# Nanobody mutations at the surface of small ubiquitin-related modifier

The target was small ubiquitin-related modifier.

Target sequence: MADEKPKEGVKTENNDHINLKVAGQEGSVVQFKIKSHTPLSKLLKAYCERQGMSMKQIRFQFDGQPINETDTPAQLEMEAEDTIGVFQQQTGGVY

Starting nanobody, numbered sequentially along the chain: ELQLVESGGGLVQAGGSLTVSCAASGFTLSIAEMGWSRQAPGKERELVAGILSADIEYYADTVKGRFTISRDNAKNTLYLQMNSLKPEDTAMYYCARLLPGVGRGARKLAYWGQGTQVTVSG

Here is the predicted structure of the unmutated complex.
């Protein structure tokens, strides 16, 4: 029984999709559905393409913390309907 | 020859639900970014839902979480489940392959089928 229940993937219990909102500074909201283990960088890219923005010009935060390129919803313990904030990128720290 | 065939449209009452389907041939759906666009009379075409790499789904503000895109890789078929339909959802619905790197307007889509009409009364 140490392995996952057989056929865990049969009915998508390992389908850890989560609905997340991405909120812009003017109150715009876009909804994405993403697997909990997918890097949030892919969501950031999709958002930027939707909004016509450069990823280098914005940063995302969740619960007051910056989101790193390799962070996943599971790693940040996100729940359904959680909101990611979009902010102007600080230009310090680039050499 | 690449072909997309939409089906499942029809007349539905406001507040109702409808699922439209898109059967693809000539390419493998699961390796492509795909979407549903719609065009109502007098309006520009609008991409309402997409399924992207890593199975990320996105949805336009106009559908406000009422629509769900999905696919069945074994049948090479794309679906759009539409709930809480409103008269303003009335449009011809097209399945399309999304092209990389350019805006999300309907004209940036590679292949369309004949479309399927969804009419929401009330």
């Amino acid at each position: 029984m140490a392995d996952e229940k057989p056929k865990e993937g049969v009915k998508t219990e390992n389908n850890d999709h989560i609905n997340l909102k991405v909120a812009g500074q003017e109150g715009s909201v876009v909804q994405f559905k993403i697997k909990s283990h997918t890097p949030l960088s892919k969501l950031l890219k999709a958002y930027c393409e939707r909004q016509g923005m450069s990823m280098k010009q914005i940063r995302f935060q969740f619960d007051g913390q910056p989101i790193n390129e390799t962070d996943t919803p599971a790693q940040l313990e996100m729940e359904a309907e959680d909101t990611i904030g979009v902010f102007q990128q600080q230009t310090g720290g680039v050499y | 020859e690449l072909q997309l065939v939409e089906s499942g449209g029809g007349l539905v009452q406001a507040g109702g639900s409808l699922t439209v389907s898109c059967a693809a041939s000539g390419f493998t759906l699961s390796i492509a970014e795909m979407g549903w666009s719609r065009q109502a009379p007098g309006k520009e075409r609008e991409l309402v839902a997409g399924i992207l790499s890593a199975d990320i789904e996105y949805y336009a503000d106009t559908v406000k979480g009422r629509f769900t895109i999905s696919r069945d890789n074994a049948k090479n078929t794309l679906y759009l489940q539409m709930n809480s339909l409103k008269p303003e959802d009335t449009a011809m619905y097209y399945c399309a392959r999304l092209l990389p790197g350019v805006g999300r307007g309907a004209r940036k889509l590679a292949y369309w089928g004949q479309g399927t009409q969804v009419t929401v009364s009330g």

All structures and binding effects here were predicted by computer, with nothing measured in the laboratory.

## CDR2 and the target's strand

Let's begin with the nanobody mutations Y58Q and R104I. This variant scored below its parent, the starting design. Binder Tyr58 had rested against target Phe32 and Arg50, while binder Arg104 only grazed target Gln51. The variant had no reliable pose, so we can only suspect that polar glutamine made a poorer partner for the target's aromatic ring.

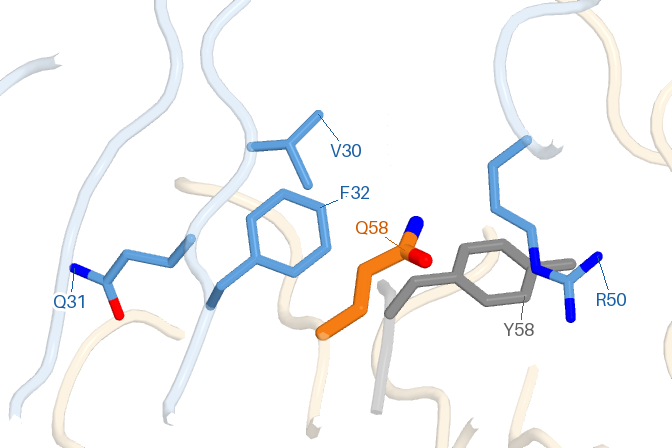
Y58Q beside target Val30, Phe32 and Arg50, with the old side chain gray, the new one orange and target residues blue. These views use one predicted model apiece and draw its polar contacts as dashes; a bond that most other predictions lack is treated as absent in the text.

Next came I56V, E57D, Y58L and Y59R, which together scored far below the parent. Binder Ile56 had nestled among target Phe32, Ile34, Lys42 and Leu43, and binder Glu57 and Tyr59 had made backbone hydrogen bonds with target Lys33 and Gln31, respectively. Shorter side chains may have loosened the packing, but no convincing complex emerged.

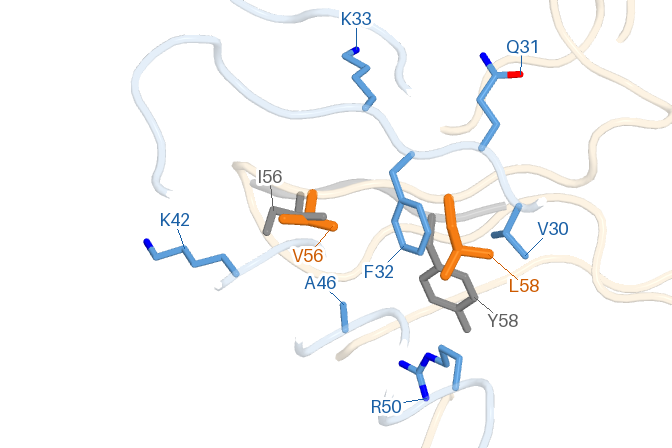
I56V and Y58L with target Val30, Phe32, Lys42 and Arg50.

L52N, D55S, Y58F and R104K were predicted to impair binding severely. Three of these positions had touched the target only lightly, and the fourth kept its aromatic ring. With the new placement uncertain, the contacts did not explain the drop.

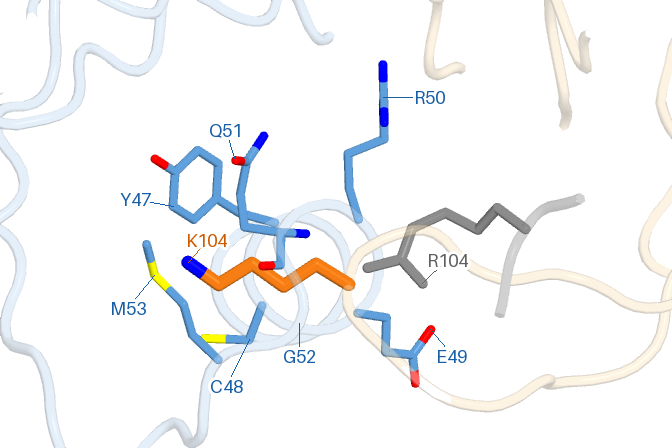
R104K overlaid on the parent's pose, near target Glu49, Arg50 and Gln51.

A variant carrying A54T, I56T, E57V and R104L also scored far below the parent. It could not be placed with confidence. Threonine brought a hydroxyl to a position that had faced target Phe32, Ile34 and Leu43, a plausible cost, though any of the four mutations could have contributed.

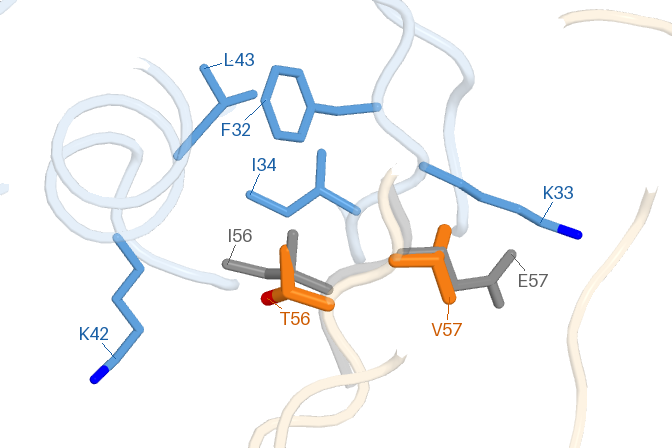
I56T and E57V overlaid on the parent's pose, with target Phe32, Lys33 and Ile34.

With D55T, Y58S, Y59V and R104N, predicted binding was again sharply impaired. Both binder tyrosines along the target's strand were gone, and the pose was unreliable. Perhaps serine was too small to cover target Phe32.

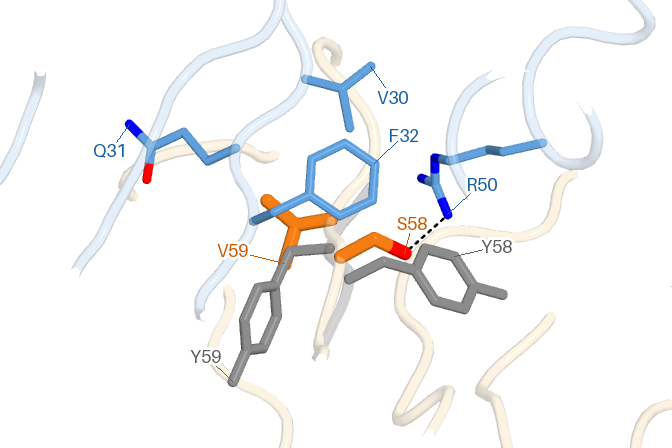
Y58S and Y59V beside target Val30, Gln31, Phe32 and Arg50.

Then came Y58M with K108G, which scored far above the parent. Binder Met58 kept the tyrosine's contacts with target Phe32 and Arg50 and also reached Val30, suggesting that a flexible, nonpolar chain fitted this surface well. Elsewhere, binder Asp61 gained a hydrogen bond to target Gln31, and the backbones of binder Leu99 and Gly105 bonded to target Arg50.

Binder position 108 had no lasting contact before or after, but glycine might have let CDR3 settle differently, so we cannot divide the credit. Both mutations were carried forward in the new parent.

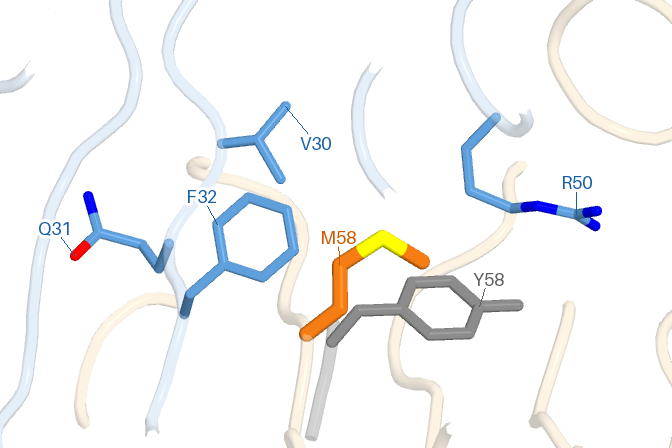
Y58M beside target Val30, Gln31, Phe32 and Arg50.

## CDR3 and the target's helix

L98Q, V102D, G103W and G105D were predicted to impair binding. All four positions lost touch with the target, and the backbone bonds from binder Leu99 and Gly105 to target Arg50 disappeared. Binder Asp55 gained contacts with target Lys35 and Thr38, apparently too little compensation. Replacing two glycines may have denied the loop the shape it needed.

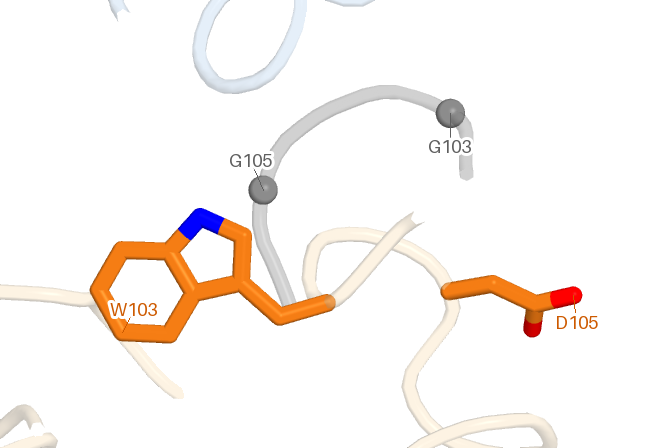
G103W and G105D, with the parent overlaid on the new pose and no target residue near enough to draw.

The combination of D55W, M58Y, L99W and G103R scored far below the parent. It removed the methionine that had reached target Val30 and put bulky side chains at three other interface positions. Crowding was one possibility, although there was no trustworthy pose to confirm it.

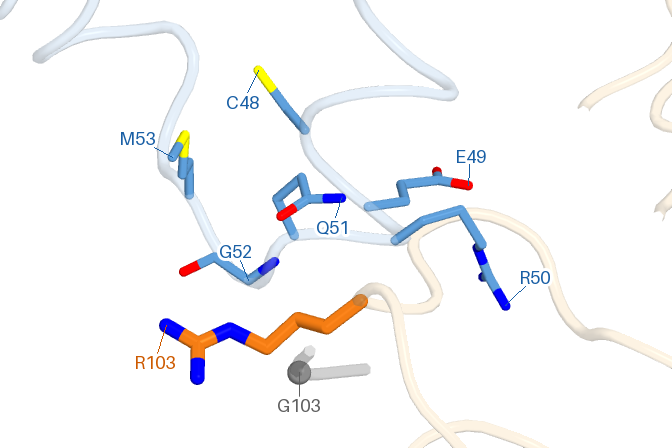
G103R overlaid on the parent's pose, near target Glu49, Arg50 and Gly52.

The next variant combined E33P, L52Y, I56L and A106P, and was predicted to improve binding. Binder Glu33 had sat near target Glu49, so proline probably relieved a repulsion between negative charges. Where binder Leu52 had only brushed target Ala46, tyrosine lay against it and hydrogen-bonded to target Arg50. Binder Leu56 retained contact with target Phe32, Ile34 and Lys42 and recovered Leu43, while binder Pro106 just reached target Arg50.

Other contacts formed too: binder Leu47 met target Arg50, and the backbones of binder Ala54 and Asp55 bonded to target His17 and Lys35, respectively. No mutation was tested alone, and all four passed into the new parent.

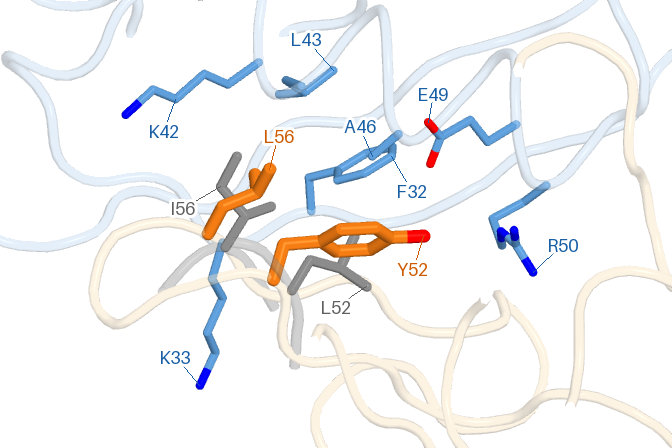
I56L and L52Y with target Phe32, Leu43, Ala46 and Arg50.

## The CDR2 turn and its neighbours

A54Y with L99E scored below this parent. Binder Tyr54 leaned on target Lys42, but the backbone bond to target His17 was lost, and binder Asp55 gave up its backbone bond to target Lys35 and its hold on Thr38. Binder Glu99, meanwhile, no longer bonded to target Arg50. The added packing seemingly could not repay those losses.

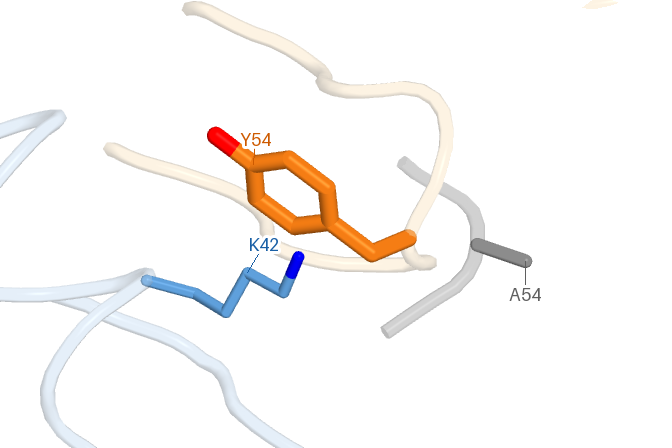
A54Y beside target Lys42, with the parent overlaid on the new pose.

D55Q and G108E were predicted to impair binding greatly. Notice that binder Gln55 kept the backbone bond to target Lys35 and still lay against Lys35 and Thr38. What vanished was the aspartate's salt bridge to that lysine and its hydrogen bond to that threonine, which suggested a preference for a short, negative side chain. However, G108E also removed a light contact with target Arg50 and may have restricted the loop.

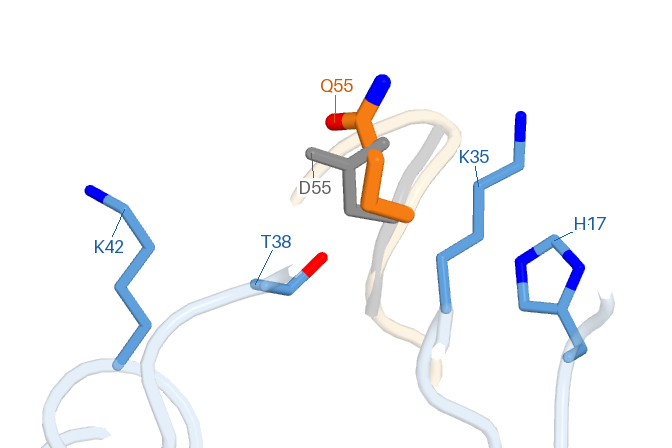
D55Q among target His17, Lys35, Thr38 and Lys42.

Together, D55Y, L56I, G103I and G108S scored far below the parent. No dependable pose was found. Tyrosine could not supply the salt bridge, and isoleucine may have disturbed the backbone bond between binder Gly103 and target Met53.

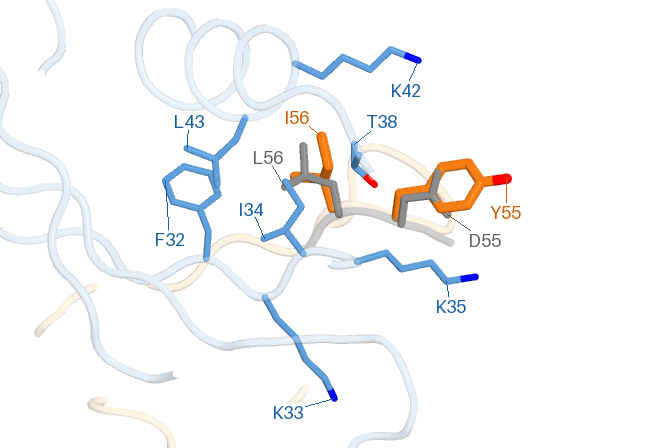
L56I and D55Y with target Phe32, Ile34, Lys35 and Thr38.

Pairing Y52Q with L56R strongly impaired predicted binding. The ring that had covered target Ala46 was removed, and a charge arrived where leucine had met target Phe32, Ile34 and Leu43. Either could explain why the complex was poorly defined.

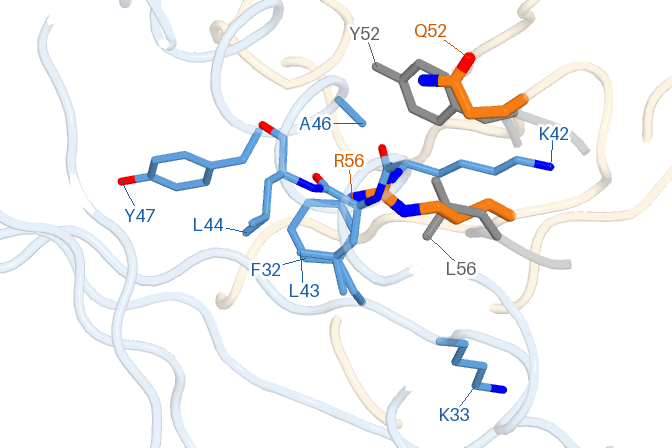
L56R and Y52Q overlaid on the parent's pose, with target Phe32, Leu43 and Ala46.

## CDR2 and CDR3 across strand and helix

Y59F with G105F scored about level with the parent, and neither mutation was kept. Binder Phe59 preserved the backbone bond to target Gln31 and the contact with Lys33, so the tyrosine's hydroxyl appeared dispensable. Binder Phe105 exchanged the glycine's backbone bond, by now to target Glu49, for packing against target Arg50, possibly an even trade.

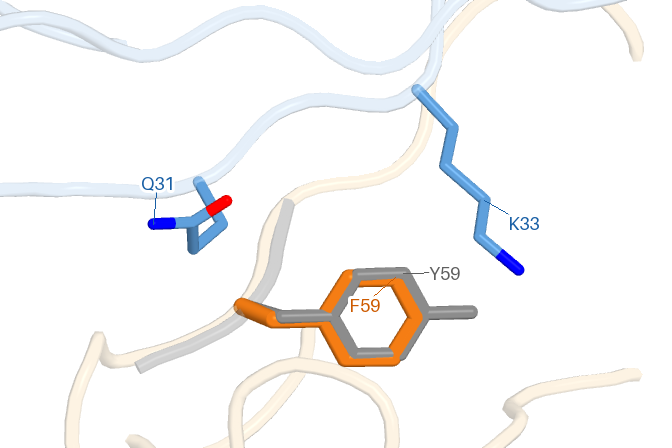
Y59F beside target Gln31 and Lys33.

D55K, L56P, G101D and G105R were predicted to impair binding heavily. Without a credible pose, we have to reason from the parent. Lysine put a positive charge near target Lys35, and proline constrained the neighbouring backbone. Aspartate put a negative charge where binder Gly101 had bonded to target Glu49.

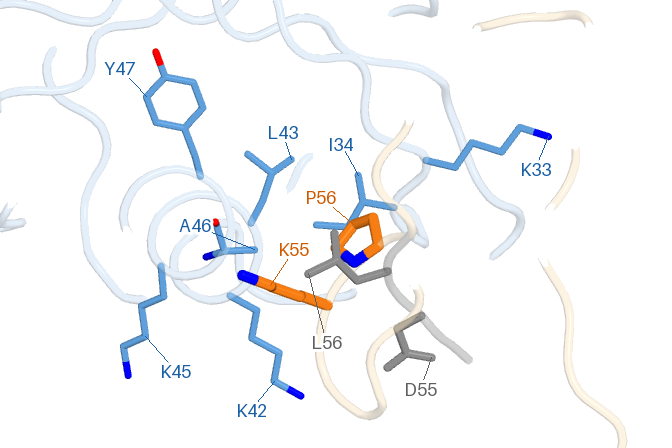
D55K and L56P overlaid on the parent's pose, with target Ile34, Lys42 and Leu43.

The variant with L56G and R104G fell far below the parent. Its position on the target was uncertain. Binder Arg104 had merely skimmed target Glu49 and Gly52, so the likelier cause was losing the leucine side chain that had filled the space between strand and helix.

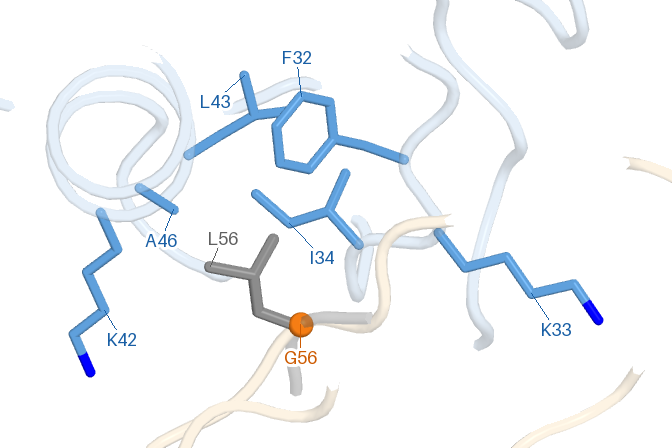
L56G overlaid on the parent's pose, among target Phe32, Ile34, Lys42 and Leu43.

For A54D, L56E, L98F and G108L, the prediction was a large impairment of binding. Binder Leu98 and Gly108 had made only glancing contact with target Arg50, whereas binder Leu56 had occupied a mostly nonpolar groove. Burying glutamate there would probably be costly, though no firm pose showed it.

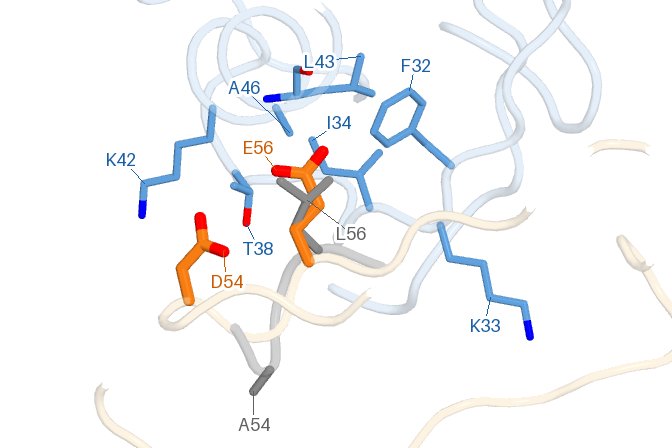
L56E and A54D overlaid on the parent's pose, with target Phe32, Thr38, Lys42 and Leu43.

D55V with G108Q scored far below the parent. Valine could offer neither a salt bridge to target Lys35 nor a side-chain hydrogen bond to Thr38, and the binding mode was unresolved. Once again, though, binder Gly108 changed alongside the aspartate, leaving their effects entangled.

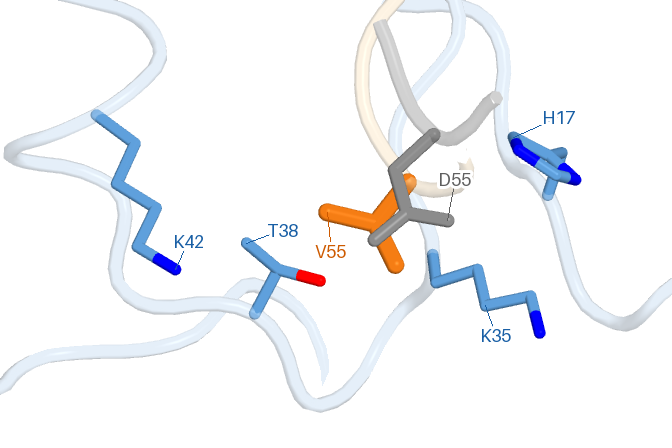
D55V among target His17, Lys35, Thr38 and Lys42.

## The whole interface

So where did we end up? The best design carried Y58M and K108G, followed by E33P, L52Y, I56L and A106P. It scored far above the starting nanobody, and its interface was predicted with confidence.

Final sequence: ELQLVESGGGLVQAGGSLTVSCAASGFTLSIAPMGWSRQAPGKERELVAGIYSADLEMYADTVKGRFTISRDNAKNTLYLQMNSLKPEDTAMYYCARLLPGVGRGPRGLAYWGQGTQVTVSG

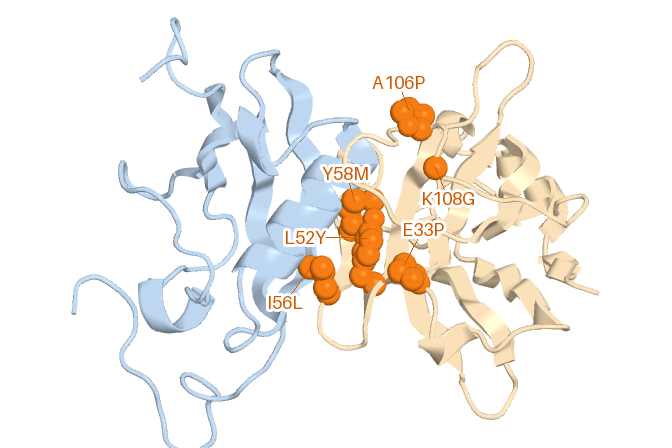
The final complex, with the target pale blue, the binder pale orange and side chains that differ from the start as orange spheres.

What, then, did this target want? The predictions favored a CDR2 paired with the target's strand through the backbones of binder Asp55, Glu57 and Tyr59. Along that stretch they favored a short acid at 55 for target Lys35 and Thr38, a nonpolar leucine at 56 for the groove, and a flexible methionine at 58 over target Val30 and Phe32. Either tyrosine or phenylalanine appeared to serve at binder position 59.

At the helix, the favored design met target Arg50 with binder Leu47 and Tyr52 and carried no acid at binder position 33. Its CDR3 bonded through the backbones of Leu99, Gly101, Gly103 and Gly105, and had glycine at 108.

Because mutations always came in groups, these preferences remain inferences. With that caution, the predictions favored keeping the acid at binder position 55, avoiding charged, polar or very small residues at 56, and avoiding larger side chains in place of binder Gly103 and Gly108.